Antibody binding to an Actinomycetes nitroreductase

This site on a nitroreductase from Actinomycetes mixes acidic and basic side chains with aromatic and aliphatic ones. An antibody must cover the nonpolar surface while compensating the polar groups for any water it displaces.

Target sequence: MTNVDTPDGLDGEYAPSPRERIREQVRAYEASAGTEGGTLEDRPVVILTSVGAKSGLVRKNPVMRIVDGDNYIAVASAAGSPTHPSWYANLVAHPLVRIQDGPDVGEYVAREVTGEEKTYFWGVAEQFWPHFPEYRQLARGREIPVFVLEPARAARR

Starting antibody Fv: VH: EVQLVQSGAEVKKPGASVKVSCKASGYTFTDYNMHWVRQAPGQGLEWIGYIFPENGTTTYARKFQGRVTMTADTSTSTVYMELSSLRSEDTAVYYCARQSEDSLTAIGYWGQGTLVTVSS VL: DVQVTQSPSSLSASVGDRVTITCRSSQSAENDFGIIWLSWYLHKPGKAPQLLIYEASNRASGVPDRFSGSGSGTDFTLTISSLQPEDFATYYCQQGSLHSSTFGQGTKVEIK

Predicted complex (target, then binder):
């Protein structure tokens, strides 16, 4: 789709996941305000909406619900895969994202964290999912990226 | 070379507890889950649970909840499994077994087994 | 709880035979991340079990080419293309997760 305009944001054309499990979970979650399709590995999820780094199409992914105050934390673990999840590139290229958390929907600005700040947010993530360290070991040589997702209005301050 | 060396055979009375040890060597102890699996005479393999030694996180099979405790001592590279309120049905060979390098849930390396006999 | 059933419970075969063992799970073995956490093991009396196949179809290191795994969803198969004398053993499938793990009841492969 070389002639498809880059979307003006999160209201562009939606490209459902090619993976049926993800596609159906997103559909069920959105249709039920999170009461169906609401878990990954028995932990709550949110729906992350992002703009495709290359395609400009809107993508949606269930990710674990990790919160710190008004912020969401997105851990690009891909269950310890040696490669980043596809949405990593989306957040780097197009940091404005949408999060649906049950009935609540909001816009956030993604910022990849490093150094001591990453150590802090990794610690927050471990409180929500104690298996993240296992993913880090399985990922072998791939450092797992961590994003803080700050509310779009607050992030401008 | 990965090696898992377990403590010796035990004979226990019903109602007692047993604590089996498993000393690991040949790899970074904190990198992998350690599972416990048992096999009663004439039966198949039965998963008991695992511990991740890096942070002590444990996950136990529902059947053993409330009776099993797994711990790890990183200074000695040793995991322990304690099973309480023993019954004759707990007579089995108990294996410690390390997670495979290639999958979080596959079990790649096994100890030699520890026979626990529960009899009056 | 996930239930895992193997078929057959036992079989007799000759060296050189093609052997097929099936494993059925009460729930899909594919986790929420798209990984199939189903493994196969070989177990001989007096020895520790040995991992043969992980993630349904990947041969563990050092496992001969005659062992292969296949399947998806709830139905999985271990195939031994040409049975060797050292292959007479009990075989187990295992469906795992970060929350639980279940072994099948085992399939004993005996010499005919």
């Amino acid at each position: 789709m070389t002639n498809v305009d880059t979307p003006d944001g999160l209201d562009g054309e939606y490209a459902p996941s090619p993976r049926e499990r993800i596609r159906e979970q997103v559909r069920a979650y959105e249709a039920s305000a999170g009461t169906e399709g609401g878990t990954l590995e028995d932990r709550p999820v949110v729906i992350l909406t992002s703009v495709g780094a290359k395609s400009g199409l809107v993508r949606k992914n269930p990710v674990m619900r990790i919160v710190d105050g008004d912020n969401y934390i997105a851990v690009a673990s891909a269950a310890g895969s040696p490669t980043h999840p596809s949405w990593y590139a989306n957040l780097v290229a197009h940091p404005l994202v949408r999060i649906q958390d049950g009935p609540d929907v909001g816009e956030y600005v993604a910022r990849e964290v490093t150094g001591e700040e990453k150590t802090y947010f990794w610690g927050v993530a471990e409180q929500f999912w104690p298996h993240f360290p296992e993913y880090r070991q399985l990922a072998r040589g791939r450092e797992i990226p961590v994003f803080v997702l700050e509310p779009a209005r607050a992030a401008r301050r | 070379e990965v090696q898992l060396v377990q403590s010796g055979a035990e004979v226990k009375k019903p109602g007692a507890s047993v604590k089996v040890s498993c000393k690991a060597s040949g790899y970074t102890f904190t990198d992998y889950n350690m599972h416990w699996v048992r096999q009663a005479p004439g039966q198949g393999l039965e998963w008991i649970g695992y511990i991740f030694p890096e942070n002590g996180t444990t996950t136990y099979a529902r059947k053993f909840q409330g009776r099993v405790t797994m711990t790890a001592d990183t200074s000695t590279s040793t995991v322990y499994m304690e099973l309480s309120s023993l019954r004759s049905e707990d007579t089995a060979v108990y294996y410690c077994a390390r997670q495979s390098e290639d999958s979080l849930t596959a079990i790649g390396y096994w100890g030699q087994g520890t026979l626990v006999t529960v009899s009056s | 709880d996930v239930q895992v059933t193997q078929s057959p419970s036992s079989l007799s075969a000759s060296v050189g035979d093609r052997v097929t063992i099936t494993c059925r799970s009460s729930q899909s073995a594919e986790n929420d991340f798209g990984i199939i956490w189903l493994s196969w093991y070989l177990h001989k009396p007096g020895k520790a079990p040995q991992l043969l196949i992980y993630e349904a179809s990947n041969r563990a290191s050092g496992v001969p080419d005659r062992f292969s795994g296949s399947g998806s969803g709830t139905d999985f198969t271990l195939t031994i293309s040409s049975l060797q004398p050292e292959d007479f053993a009990t075989y187990y499938c295992q469906q795992g997760s970060l929350h639980s793990s279940t072994f099948g009841q085992g399939t004993k492969v005996e010499i005919k």

All structures and binding outcomes here come from computation, and none has been measured. H: and L: mark the antibody's heavy and light chains, each numbered sequentially, and unprefixed residues belong to the target. Each step modifies the baseline, the best design so far.

1. Problem: The starting design has no reliable pose, so its contacts are unknown. What does glutamate in place of H:Asp31, in CDR-H1, do? Solution: Predicted affinity is about the same, and the baseline stays. The glutamate grazes Gln137, so a longer reach with the same charge seems to add little.

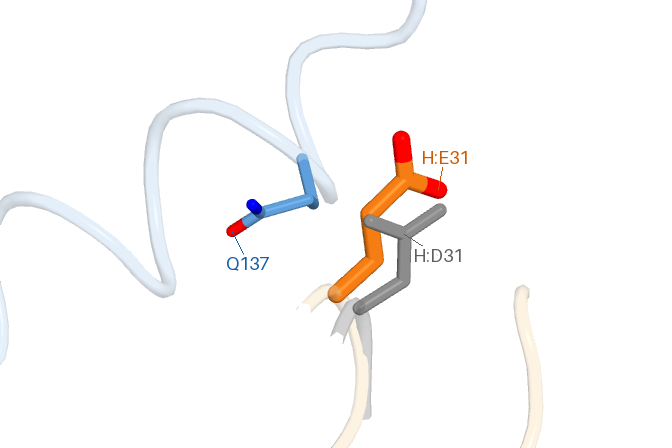
Glutamate in place of H:Asp31 near Gln137, with the old side chain gray, the new one orange and target residues blue. Dashes in these pictures mark polar contacts in a single prediction; only those that persist from model to model count as bonds in the text.

2. Problem: This step puts tyrosine in place of H:Asp102 in CDR-H3, with aspartate in place of L:Glu30, serine in place of L:Asn31 and glycine in place of L:Asp32 in CDR-L1. The original contacts are unknown. What follows? Solution: Predicted affinity is lower, and the set is dropped. No dependable pose emerges, and no single replacement can be blamed.

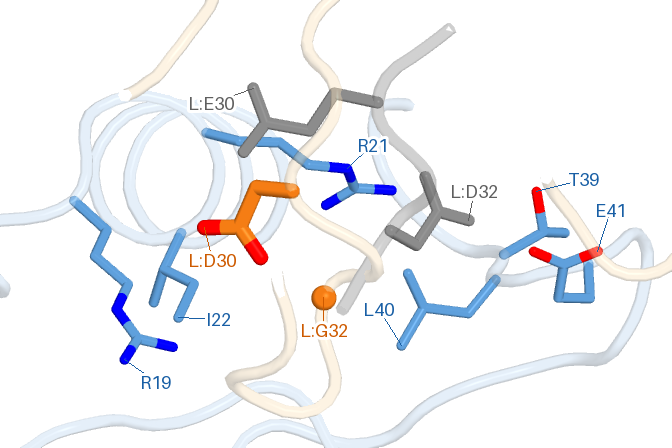
Glycine in place of L:Asp32 and aspartate in place of L:Glu30, with Arg19, Arg21, Leu40 and Glu41.

3. Problem: How does asparagine fare in place of H:Phe52, a CDR-H2 residue with no established partners yet? Solution: The calculation disfavors it, so phenylalanine stays. The pose remains uncertain, but a small amide may offer too little packing surface.

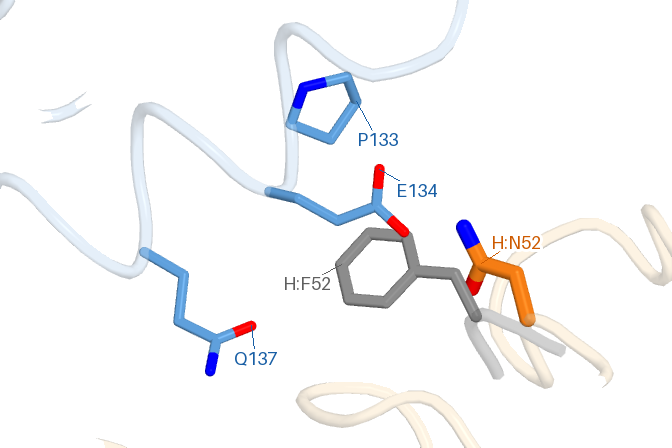
Asparagine in place of H:Phe52, with Pro133, Glu134 and Gln137.

4. Problem: With contacts still unknown, CDR-L1 takes aspartate in place of L:Asn31, serine in place of L:Asp32 and tyrosine in place of L:Phe33, while CDR-L3 takes valine in place of L:Leu98. What is the effect? Solution: The combination is predicted to impair binding and is discarded. Without a trustworthy pose, the cause is unresolved.

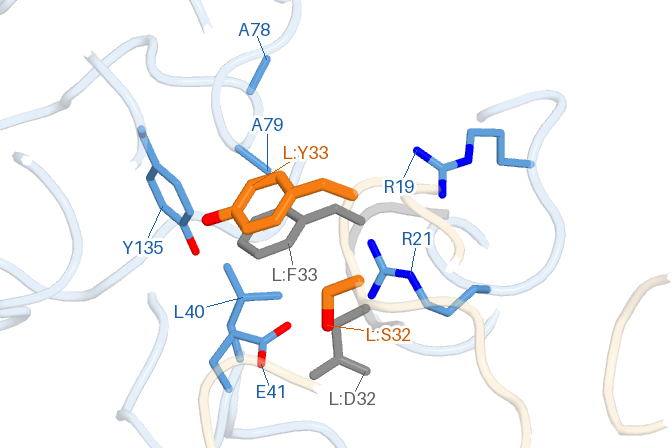
Tyrosine in place of L:Phe33 and serine in place of L:Asp32, with Arg19, Leu40, Glu41, Ala79 and Tyr135.

5. Problem: What comes of tyrosine in place of H:Asn55, whose contacts from CDR-H2 are also undefined? Solution: It is expected to reduce affinity, and asparagine remains. The ring may be hard to accommodate, though no reliable structure confirms this.

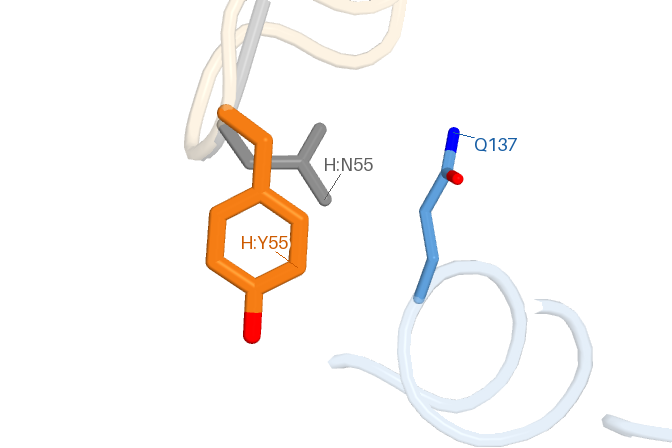
Tyrosine in place of H:Asn55, with Gln137 and the old binder overlaid on the new pose.

6. Problem: Again without known contacts, this step puts tyrosine in place of H:Phe52, leucine in place of H:Asp102, aspartate in place of its neighbor H:Ser103 and threonine in place of L:Ser28 in CDR-L1. How does it compare? Solution: It is predicted to diminish binding, leaving the starting design as the baseline. The pose is too uncertain to explain why.

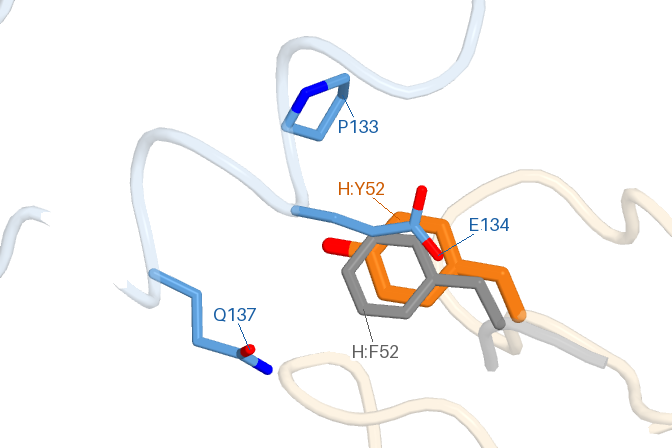
Tyrosine in place of H:Phe52, with Pro133, Glu134 and Gln137.

7. Problem: H:Tyr32, in CDR-H1, has no defined partners. What happens with histidine in its place? Solution: Predicted affinity is higher, and this becomes the baseline. The complex now has a credible pose, with histidine brushing Gln137. A smaller polar ring may fit better beside that amide, although so light a contact hardly explains the gain.

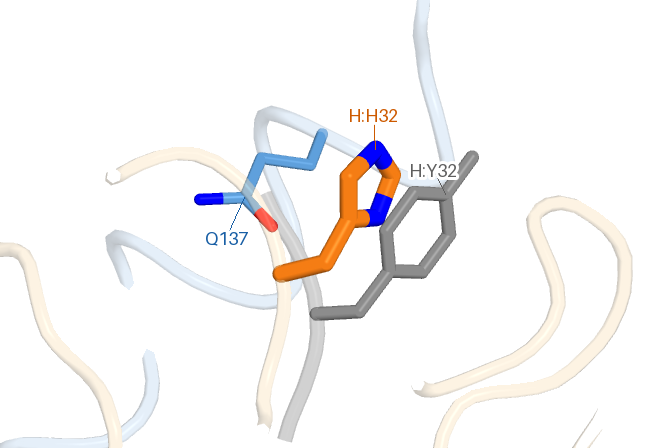
Histidine in place of H:Tyr32, with Gln137.

8. Problem: H:Asp31 rests against Gln137, and H:Leu104 in CDR-H3 against Glu134, Tyr135 and Leu138. H:Asn33 grazes Glu134, and L:Glu30 grazes Arg21. What about glycine in place of H:Asp31, glutamine in place of H:Asn33, valine in place of H:Leu104 and aspartate in place of L:Glu30? Solution: The set is disfavored by the calculation and dropped. The pose becomes uncertain. Shorter side chains may lose their reach, but the individual effects cannot be separated.

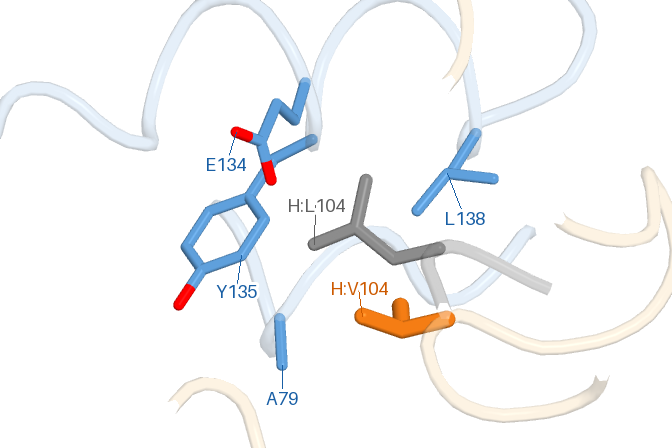
Valine in place of H:Leu104, with Ala79, Glu134, Tyr135 and Leu138.

9. Problem: H:Gln99 in CDR-H3 skims Leu138. L:Asp32 lies against Leu40 and Glu41, making backbone-mediated hydrogen bonds with the latter despite their like charges. L:Phe33 contacts Glu41, Ala79 and Tyr135. What results from leucine in place of H:Gln99, glutamate in place of L:Asp32 and tryptophan in place of L:Phe33? Solution: Predicted affinity is far lower, and the baseline stands. No dependable pose remains. Enlarging two adjacent interface residues could disrupt their fit, though the leucine may also contribute.

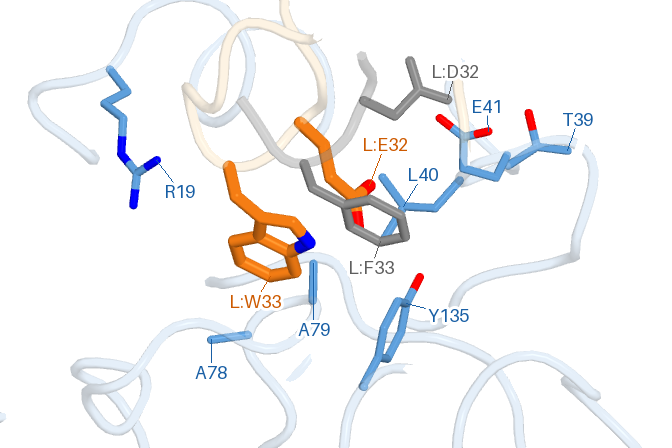
Tryptophan in place of L:Phe33 and glutamate in place of L:Asp32, overlaid on the earlier pose with Leu40, Glu41, Ala79 and Tyr135.

10. Problem: L:Asn31 makes only marginal contact with Glu41. How does tyrosine do in its place? Solution: It is predicted to impair binding severely and is not kept. The antibody can no longer be placed reliably. Since serine and aspartate here also belonged to disfavored sets, asparagine may help shape the loop.

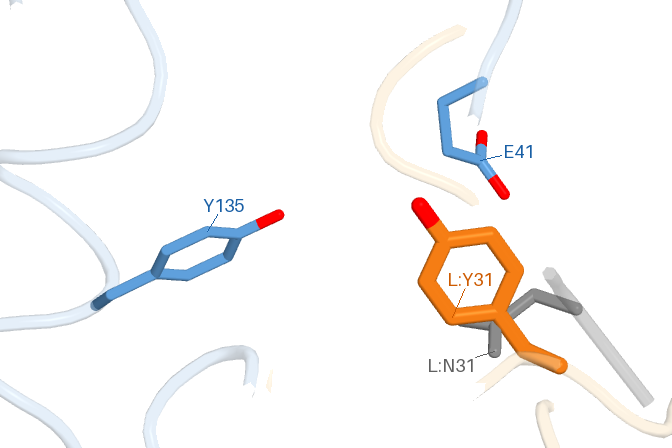
Tyrosine in place of L:Asn31, overlaid on the earlier pose with Glu41 and Tyr135.

11. Problem: H:Gln99 skims Leu138, L:Phe33 meets Glu41, Ala79 and Tyr135, and L:Leu98 lies against Trp129 and His131. What follows from threonine in place of H:Gln99 and tyrosine in place of both L:Phe33 and L:Leu98? Solution: Together they are expected to enhance affinity, and all are carried forward. H:Thr99 hydrogen-bonds to Gln137, which gains packing from H:His32 and H:Leu104 while losing it from H:Asp31. L:Tyr33 sits against Leu40, Glu41 and Ala79, and its backbone hydrogen-bonds to Arg19. L:Tyr98 keeps the leucine's partners, adds Glu41 and Tyr135, and hydrogen-bonds to Tyr135. Broader packing and new hydrogen bonds plausibly help, but credit cannot be divided, and L:Tyr33 also appeared in the disfavored step 4.

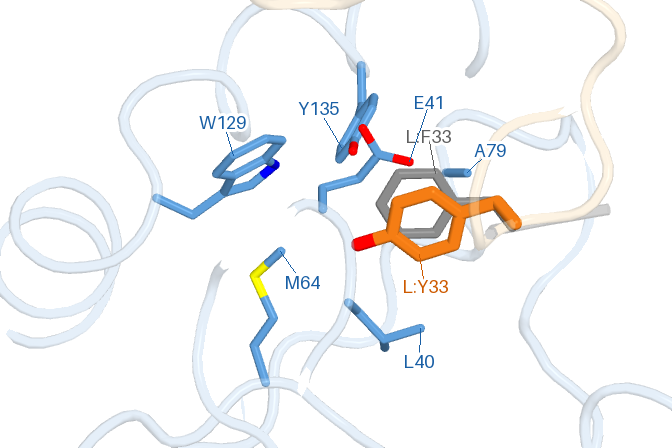
Tyrosine in place of L:Phe33, with Leu40, Glu41, Met64, Ala79, Trp129 and Tyr135.

12. Problem: H:Asp102 just reaches Leu138. What does tyrosine in its place do alone? Solution: It is predicted to diminish binding, so aspartate stays. The ring only brushes Leu138 and Arg140, perhaps giving up a charge for little packing in this baseline.

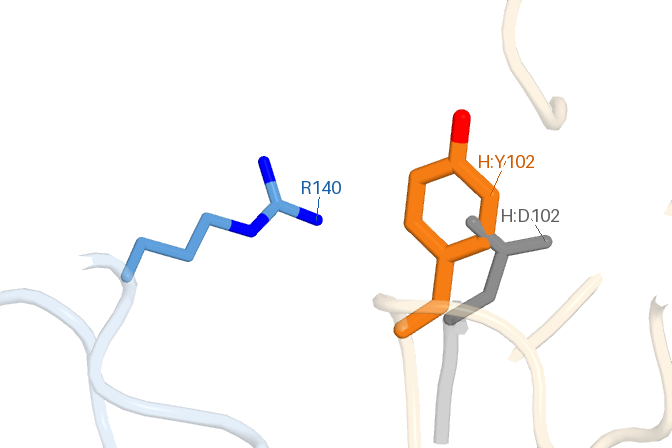
Tyrosine in place of H:Asp102, with Arg140.

13. Problem: H:Asp31 now only grazes Gln137. What is the effect of serine in its place? Solution: The calculation favors it, and serine joins the baseline. Contact with Gln137 remains faint. Shedding the charge while staying polar may help, consistent with glutamate changing little, but the contacts offer no explanation.

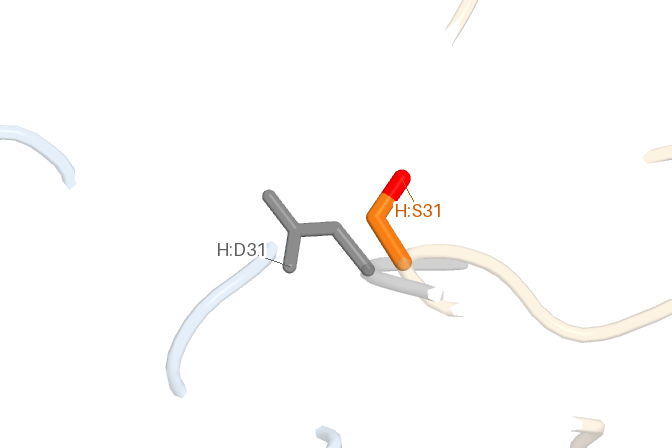
Serine in place of H:Asp31, with no target residue close enough to draw.

14. Problem: H:Thr57 in CDR-H2 skims Pro130 and His131, and H:Asp102 skims Leu138. H:Gly56 and CDR-L3's L:Ser100 have no lasting target contacts. What about asparagine in place of H:Gly56, valine in place of H:Thr57, tyrosine in place of H:Asp102 and glycine in place of L:Ser100? Solution: The set is predicted to boost binding, and all four are kept. H:Tyr102 grazes Leu138 and the others make no persistent contact, leaving the gain unexplained. Because that tyrosine was disfavored alone, its companions may compensate, perhaps through loop shape.

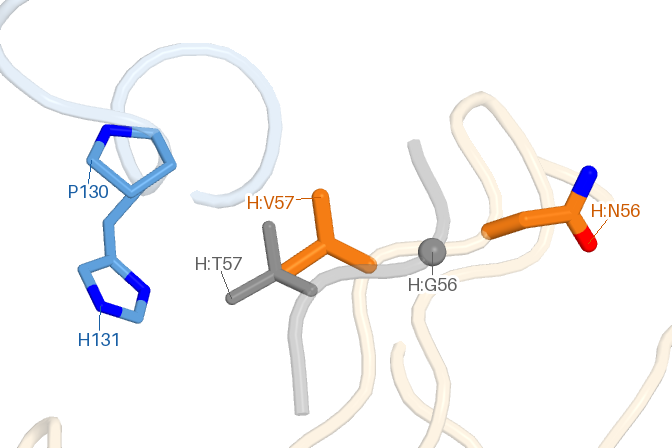
Valine in place of H:Thr57 and asparagine in place of H:Gly56, with Pro130 and His131.

15. Problem: In CDR-H3, the backbone of H:Glu101 hydrogen-bonds to Arg140. How does methionine fare in its place? Solution: It is expected to reduce affinity, and glutamate is retained. Methionine merely brushes Leu138, and the Arg140 bond disappears. H:Asn33 loses its packing against Glu134, although the L:Asp32 backbone gains a hydrogen bond to Arg21. The negative charge may help position CDR-H3 near Arg140.

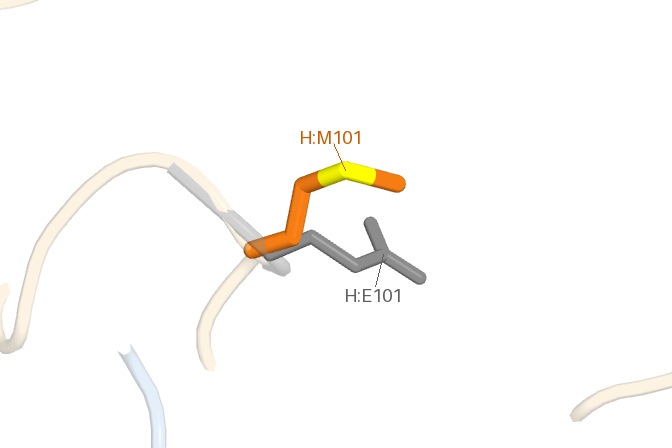
Methionine in place of H:Glu101, with no target residue close enough to draw.

The best design comes from step 14, with a confidently modelled interface and predicted binding far better than at the start.

Final sequence: VH: EVQLVQSGAEVKKPGASVKVSCKASGYTFTSHNMHWVRQAPGQGLEWIGYIFPENNVTTYARKFQGRVTMTADTSTSTVYMELSSLRSEDTAVYYCARTSEYSLTAIGYWGQGTLVTVSS VL: DVQVTQSPSSLSASVGDRVTITCRSSQSAENDYGIIWLSWYLHKPGKAPQLLIYEASNRASGVPDRFSGSGSGTDFTLTISSLQPEDFATYYCQQGSYHGSTFGQGTKVEIK

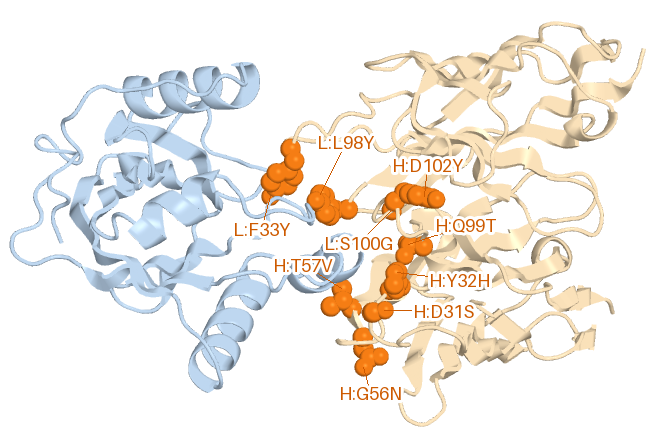
The final complex, with the target pale blue, the antibody pale orange and side chains that differ from the start as orange spheres.

The predictions favor a heavy chain that combines polar and nonpolar contacts along the helix from Pro133 to Leu138. H:Asn33 and H:Tyr50 hydrogen-bond to Glu134, while compact H:Thr99 and the ring of H:His32 engage Gln137. Aromatic H:Phe52 and aliphatic H:Leu104 supply packing. Acidic H:Glu54 forms a salt bridge with Arg136 despite nearby Glu126, and H:Glu101 holds Arg140 through its backbone. At the edge, small, neutral H:Ser31 is preferred.

In the light chain, the favored design pairs acidic L:Glu30 with Arg21 in a salt bridge and fits short L:Asp32 and aromatic L:Tyr33 against Leu40 and Glu41. L:Tyr98 offers a hydrogen-bonding ring to the patch formed by Trp129, His131 and Tyr135.

The predictions argue against tyrosine in place of L:Asn31 or H:Asn55, asparagine in place of H:Phe52 and methionine in place of H:Glu101. Shortening H:Leu104, lengthening L:Asp32 and putting tryptophan at L:33 are also suspect, though each was tried only alongside other replacements.